The target was the hemerythrin-like domain-containing protein from Phnomibacter.

Target sequence: MMASHLVEVNELTPPQLCHYIEQKHYAPIKQSLETLAEYSNLLQHSDVEPEKLSVGHMLFGRLKDEMEQVIRNDSMILFPLIMQADAKGRIREAHIPAQMIRDKNKKILSLLEKLRLIANNFILKPEWDADTRMFFEELFTLDQMVTQAIYLKENVLLPRIQKASEQAGY

Starting binder: MLERLLREFLELEAAYRRTGEERFYFRAMRVFRAYGRLSNGDPHVLGPLEDFFEQAGRFRRLFRARRRR

The predicted pose of the binder on its target:
């Protein structure tokens, strides 16, 4: 039986939210990116049109690169910075490049939007073979996990840091 | 509506485990995608959505493993 419980993300401290994003989103995203890379090699004999397949492969490669860069930067720089500032009671003094983060997220969301079009908005065609359908099923999961991670960063994490910073100065 | 989709997914997973017929797998994944689309961006369902992603991921891995045999 699948156990379900609500998570009140607004009750998490910034360090707890960083940890939550890493464990519940970034770890599965990394696994999904590797799985999709394996499936991508299998699609070369797919029923998807060759030009559409070629564009899809290129777009996924860009998405993987962008996501891996974001995950590395967050895990190695951004989240440790937030955790250190919070531990010292100096979260208001952390200079977080919020607009650069939002701009990077827009690029990632744009890549996902283009991949959705190639996947027929995840309405999988019955004539596609099983491997093609399995690829787009995994891509759907990645799409959802990345979208939720971006939501948490932009709408829960960043506002708490920006509000604390704004309250310190005016 | 989300509760109905979850129940339907579990029934289809059980049917696949009982019969081995891949039609139940693909139907279950269609239900999973409908669930994801309805819950996208809603912070009030994050825990259940993440749990469902784990359940669906395990099922996809099971299906992948059995298909190679």
């Amino acid at each position: 039986m699948m156990a379900s419980h609500l998570v009140e993300v607004n009750e998490l401290t910034p360090p707890q939210l960083c940890h939550y994003i890493e464990q519940k989103h970034y770890a599965p995203i990394k696994q999904s990116l590797e799985t999709l890379a394996e499936y991508s090699n299998l699609l070369q004999h797919s029923d998807v049109e060759p030009e559409k397949l070629s564009v899809g492969h290129m777009l996924f490669g860009r998405l993987k690169d962008e996501m891996e860069q974001v995950i590395r930067n967050d895990s190695m720089i951004l989240f440790p910075l937030i955790m250190q500032a919070d531990a010292k009671g100096r979260i208001r003094e952390a200079h977080i490049p919020a607009q650069m983060i939002r701009d990077k997220n827009k690029k990632i969301l744009s890549l996902l939007e283009k991949l959705r079009l190639i996947a027929n908005n995840f309405i999988l065609k019955p004539e596609w073979d099983a491997d093609t359908r399995m690829f787009f099923e995994e891509l759907f999961t990645l799409d959802q996990m990345v979208t939720q991670a971006i939501y948490l960063k932009e709408n829960v994490l960043l506002p708490r840091i920006q509000k604390a910073s704004e309250q310190a100065g005016y | 509506m989300l509760e109905r989709l979850l129940r339907e997914f579990l029934e289809l997973e059980a049917a696949y485990r009982r019969t081995g017929e891949e039609r139940f797998y693909f139907r279950a994944m269609r239900v999973f995608r409908a669930y994801g689309r309805l819950s996208n961006g809603d912070p009030h369902v994050l825990g259940p959505l993440e749990d469902f992603f784990e359940q669906a991921g395990r099922f996809r891995r099971l299906f992948r493993a059995r298909r190679r045999r």

Every structure and binding outcome here was computed rather than measured.

## Position 31

The variant with alanine in place of the binder's Val31 was predicted to bind better than the starting design, and became the baseline. Neither side chain at this helix 2 position held a steady target contact. Binder Glu50 newly rested against target Lys24, but the contacts did not clearly explain the gain.

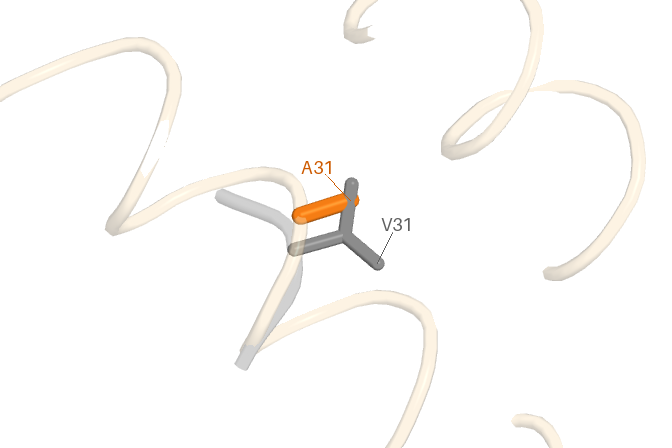
Alanine (orange) in place of Val31 (gray), with no target residue (blue in other close-ups) near enough to draw. Here and below, any dashes link polar atoms that lie close in one sampled model; some don't hold up in repeat predictions, and the text doesn't count them.

## Position 58

Tryptophan in place of Arg58 greatly weakened predicted affinity. The arginine, in helix 3, had no regular target partner, yet the variant could not be placed reliably on the target. The contacts left this unexplained, and Arg58 stayed.

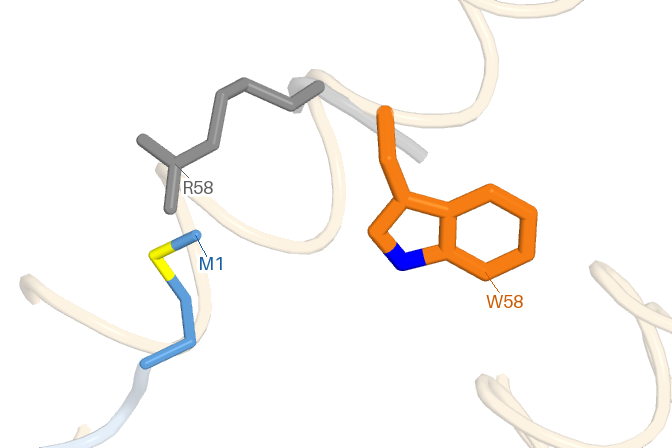
Tryptophan in place of Arg58, overlaid on the baseline pose, with target Met1.

## Positions 29, 46 and 55

With phenylalanine in place of both Met29 and Leu46, and arginine in place of Gln55, binding was expected to be stronger than the baseline's. In the binder's loop, Leu46 had touched target Val9, Tyr20 and Leu152 and formed a backbone hydrogen bond with Val7. Phe46 kept these and also reached target Gln148 and Tyr151, suggesting that a broad ring suited this largely hydrophobic patch.

Phe29, in helix 2, lay against target Glu137 as methionine had, while position 55, in helix 3, lost touch with target Met2. All three substitutions were carried forward, though none could be credited alone.

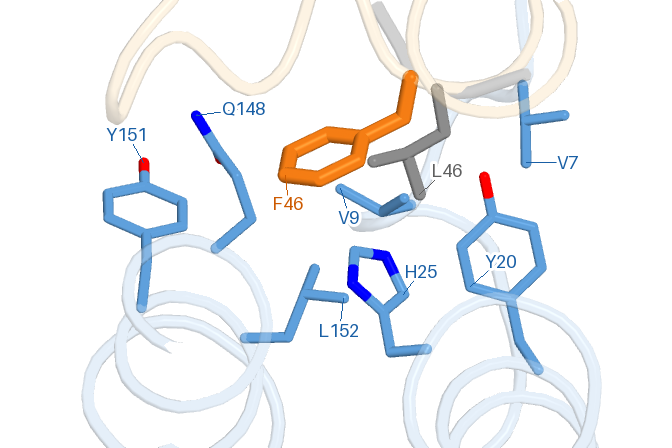
Phenylalanine in place of Leu46, with target Val9, Tyr20, Gln148, Tyr151 and Leu152.

## Positions 46 and 67

For valine in place of Phe46 and histidine in place of Arg67, the prediction was a large loss of affinity. Val46 reached only target Val9 and Tyr20, and the backbone bond to Val7 disappeared. In helix 3, His67 still touched target Met134 but lacked arginine's salt bridge to Asp131, as might be expected of a shorter, mostly neutral side chain. Either loss could have mattered, and neither substitution was kept.

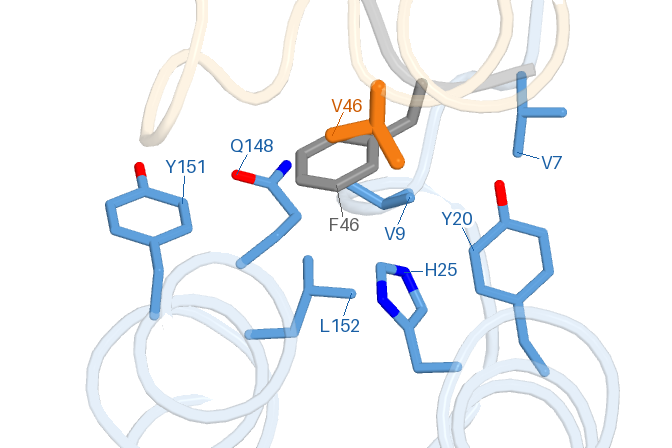
Valine in place of Phe46, with target Val7, Val9, Tyr20 and Tyr151.

## Positions 44, 46 and 63

The variant with alanine in place of His44, leucine in place of Phe46 and tyrosine in place of Phe63 was modelled as a far worse binder, so the baseline stood. Loop position 44 only grazed the target either way, and position 63, in helix 3, stayed against target Met134. Leu46 retained only target Gln148 and Leu152, making the missing ring the likeliest cause.

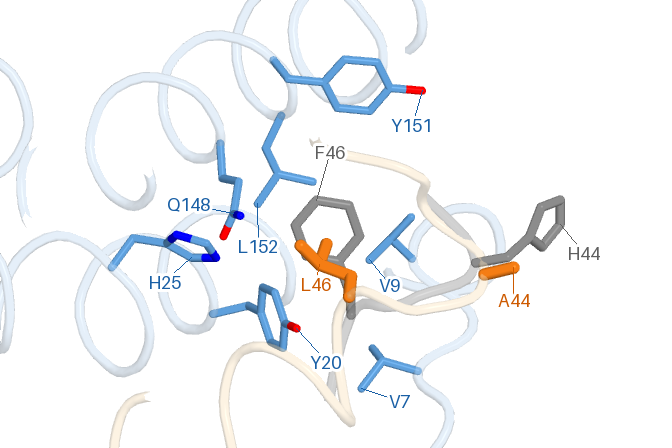
Leucine in place of Phe46 and alanine in place of His44, with target Tyr20, Gln148 and Leu152.

## Positions 6 and 56

Phenylalanine in place of the binder's Leu6, with valine in place of Ala56, improved predicted affinity, and both entered the baseline. Position 6, in helix 1, still had no lasting target contact, while Val56, in helix 3, just brushed target Thr141.

More changed along helix 2. Binder Tyr25 settled against target Glu137, and Phe29 against target Leu124 and Phe140, although Arg33 lost its salt bridge to Glu137. The benefit may therefore have been indirect, through altered helix packing.

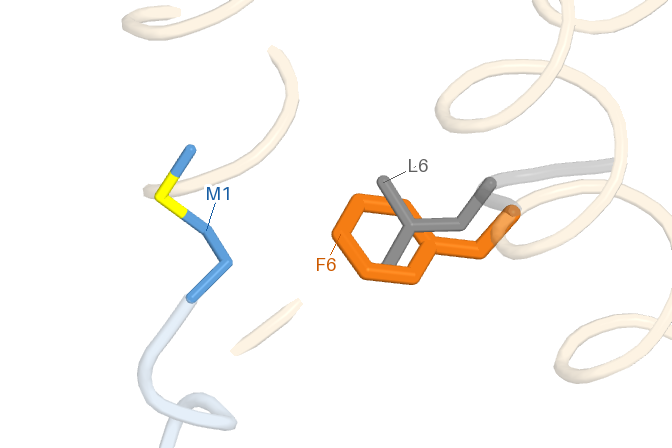
Phenylalanine in place of binder Leu6, with target Met1.

## Positions 49, 55 and 60

With isoleucine in place of Leu49, tyrosine in place of Arg55 and methionine in place of Arg60, all in helix 3, much weaker binding was expected. Arg60 had formed a salt bridge with target Glu138 and hydrogen bonds to Thr141 and the Glu137 backbone. Uncharged methionine merely leaned on Glu137, a plausible source of the loss. Ile49 also loosened from target Gln148, and Tyr55 scarcely reached target Met2. None was retained.

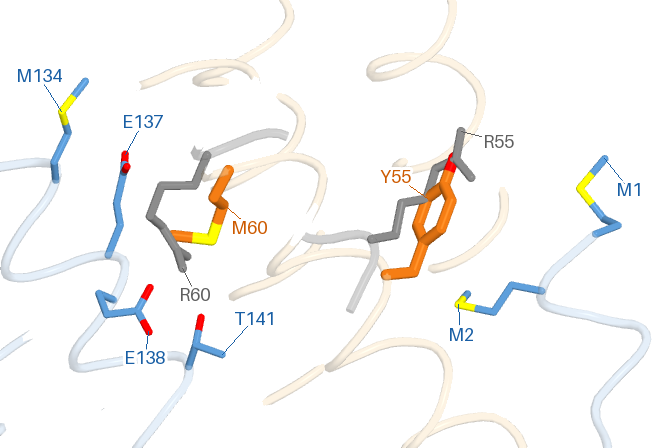
Methionine in place of Arg60 and tyrosine in place of Arg55, with target Met2, Glu137, Glu138 and Thr141.

## Position 33

For tyrosine in place of Arg33, the predicted outcome was a steep fall in affinity, with no dependable binding geometry. From helix 2, Arg33 had lain along target Phe122, Ile123 and Phe140 and hydrogen-bonded to the Phe122 backbone. A rigid ring probably could not mimic that flexible stalk and polar tip, and arginine remained.

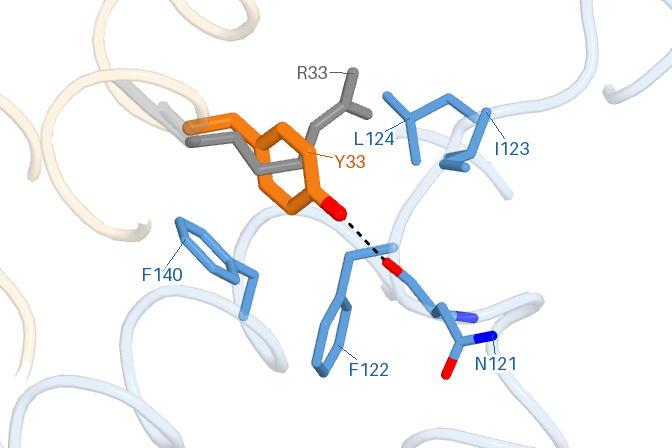
Tyrosine in place of Arg33, with target Phe122, Ile123 and Phe140.

## Position 25

The variant with tryptophan in place of Tyr25 was computed to be a far worse binder, and was dropped. Tyr25, in helix 2, had both touched and hydrogen-bonded to target Glu137. The bulkier indole may have fitted that arrangement poorly, but the variant's placement was too uncertain to tell.

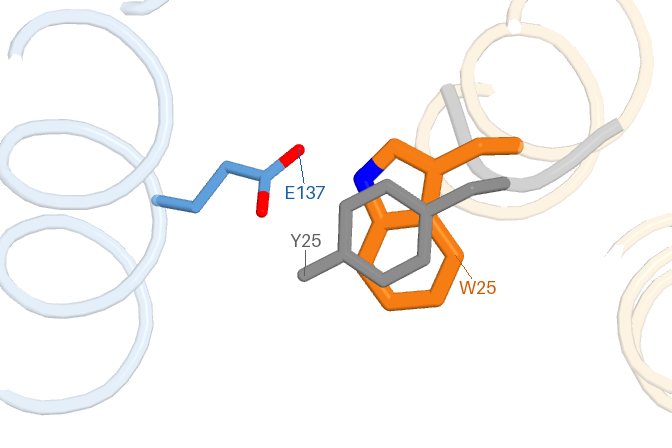
Tryptophan in place of Tyr25, overlaid on the baseline pose, with target Glu137.

## Positions 56 and 60

Leucine in place of Val56, with isoleucine in place of Arg60, sharply weakened predicted affinity and left no trustworthy pose. Isoleucine could not supply arginine's charge to target Glu138, and leucine may have crowded the space near target Thr141. The baseline was unchanged.

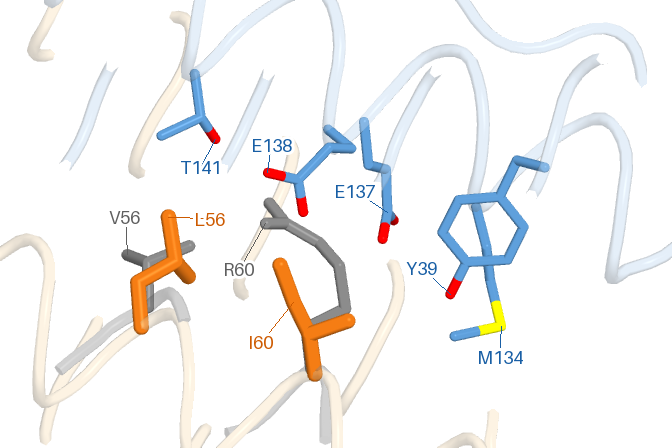
Isoleucine in place of Arg60 and leucine in place of Val56, overlaid on the baseline pose, with target Glu137, Glu138 and Thr141.

## Positions 33, 45 and 60

With histidine in place of both Arg33 and Val45, and proline in place of Arg60, binding was expected to be far weaker, and no convincing complex emerged. Val45, in the loop, had only skimmed target Leu6. Removing two well-connected arginines seemed more consequential, and proline may also have distorted helix 3. The variant was set aside.

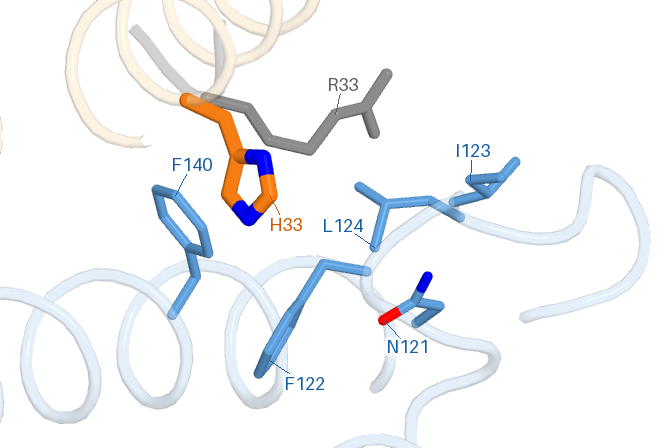
Histidine in place of Arg33, overlaid on the baseline pose, with target Phe122, Ile123 and Phe140.

## Positions 22 and 60

For aspartate in place of Glu22 and glutamate in place of Arg60, the prediction was a large loss of affinity, with the pose unresolved. Glu22, in helix 2, had hardly met target Arg133. Glutamate at position 60 would face target Glu137 and Glu138, so charge repulsion was a reasonable suspect. Neither substitution was kept.

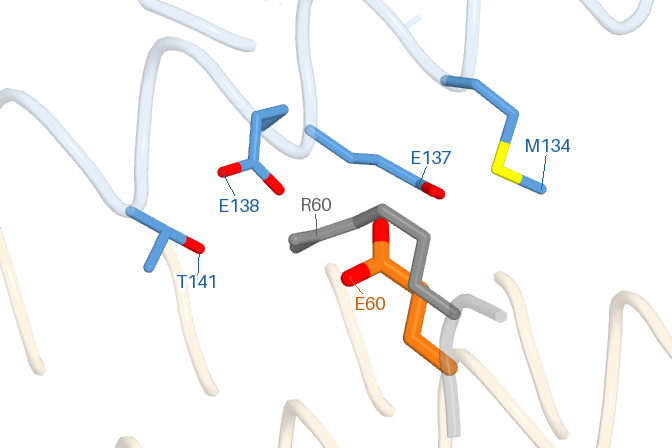
Glutamate in place of Arg60, with target Glu137, Glu138 and Thr141.

## Positions 40, 46 and 62

The variant with arginine in place of Asn40, leucine in place of Phe46 and alanine in place of Leu62 was predicted to bind far worse, and was discarded. In the loop, Asn40 had lightly touched target Thr147 and Gln148, whereas Arg40 sat near the similarly charged target Arg116. Leu46 again held only target Gln148 and Leu152. Position 62, in helix 3, made no steady target contact either way. Repulsion and reduced packing may both have contributed.

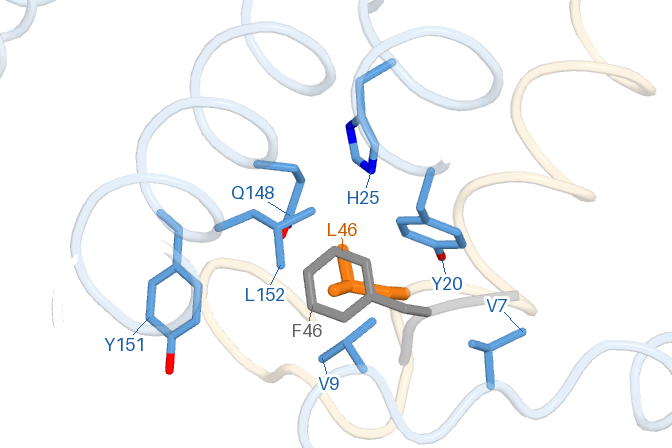
Leucine in place of Phe46, with target Val9, Tyr20, Gln148 and Leu152.

## Positions 25 and 60

Histidine in place of Tyr25, with leucine in place of Arg60, greatly weakened modelled affinity, and the baseline stood. Both original residues had hydrogen-bonded to target Glu137, so a poorer match to this acidic patch was plausible, though the new contacts could not be reliably assigned.

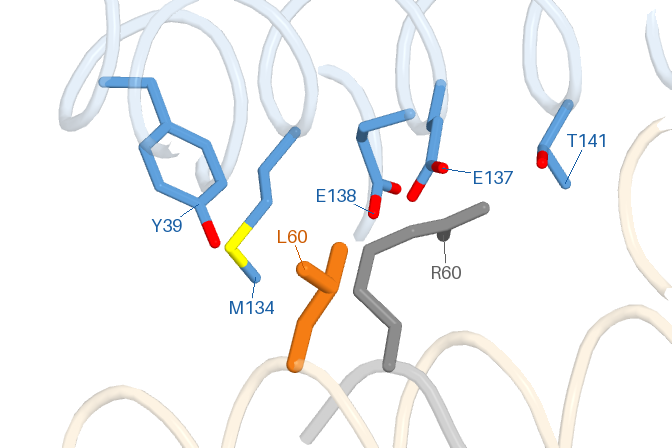
Leucine in place of Arg60, overlaid on the baseline pose, with target Glu137, Glu138 and Thr141.

## Positions 11, 34 and 36

With arginine in place of Glu11, glutamate in place of Ala34 and alanine in place of Gly36, stronger binding was expected, and all three were adopted. Positions 11 (helix 1) and 34 (helix 2) had no steady target partners before or after. Gly36 had only grazed target Gln144, whereas Ala36 nestled against both Gln144 and Phe140. Its methyl group may have filled a gap and steadied helix 2, but it was never tested alone.

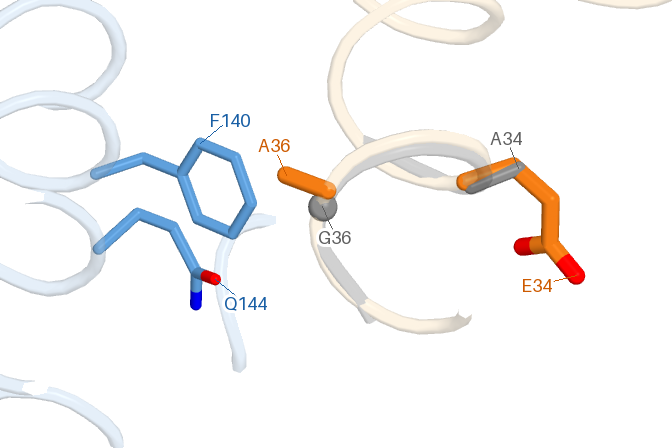
Alanine in place of Gly36 and glutamate in place of Ala34, with target Phe140 and Gln144.

## Position 51

For asparagine in place of Asp51, the predicted outcome was a loss of affinity. Asp51, in helix 3, had hydrogen-bonded to target Ser4. Asn51 made no lasting contact, and binder Pro48 also parted from Ser4. The charged carboxylate was probably the better hydrogen-bond acceptor, and it stayed.

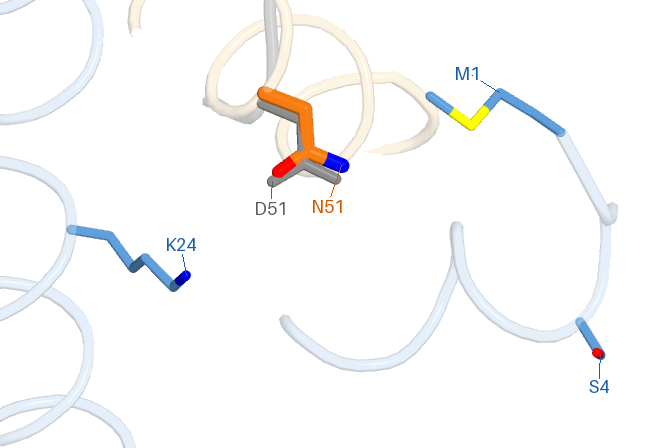
Asparagine in place of Asp51, with target Met1, Ser4 and Lys24.

## The design and its interface

The best design overall was: MLERLFREFLRLEAAYRRTGEERFYFRAFRAFREYARLSNGDPHVFGPLEDFFERVGRFRRLFRARRRR

It carried Phe6, Arg11, Phe29, Ala31, Glu34, Ala36, Phe46, Arg55 and Val56, and was predicted to bind far better than the start, with a confidently modelled interface.

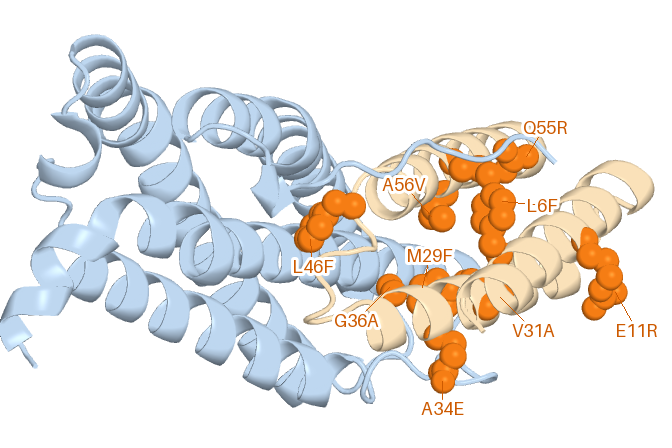
The final complex, with the target pale blue, the binder pale orange and side chains that differ from the start as orange spheres.

In the binder's helix 2, the predictions favored tyrosine at 25 beside target Glu137 and arginine at 33 along target Phe122, each supported by a single substitution. The favored design also surrounded target Phe140 with rings at 29 and 32 and a small alanine at 36. In the loop, phenylalanine at 46 spanned target Val9, Tyr20, Tyr151 and Leu152.

In helix 3, the predictions favored aspartate at 51 for target Ser4, and arginines at 60 and 67 for target Glu138 and Asp131, although positions 46, 60 and 67 were only changed alongside others. They argued against removing these charges, shrinking Phe46, placing a positive charge near target Arg116, or introducing tryptophan at binder position 25 or 58.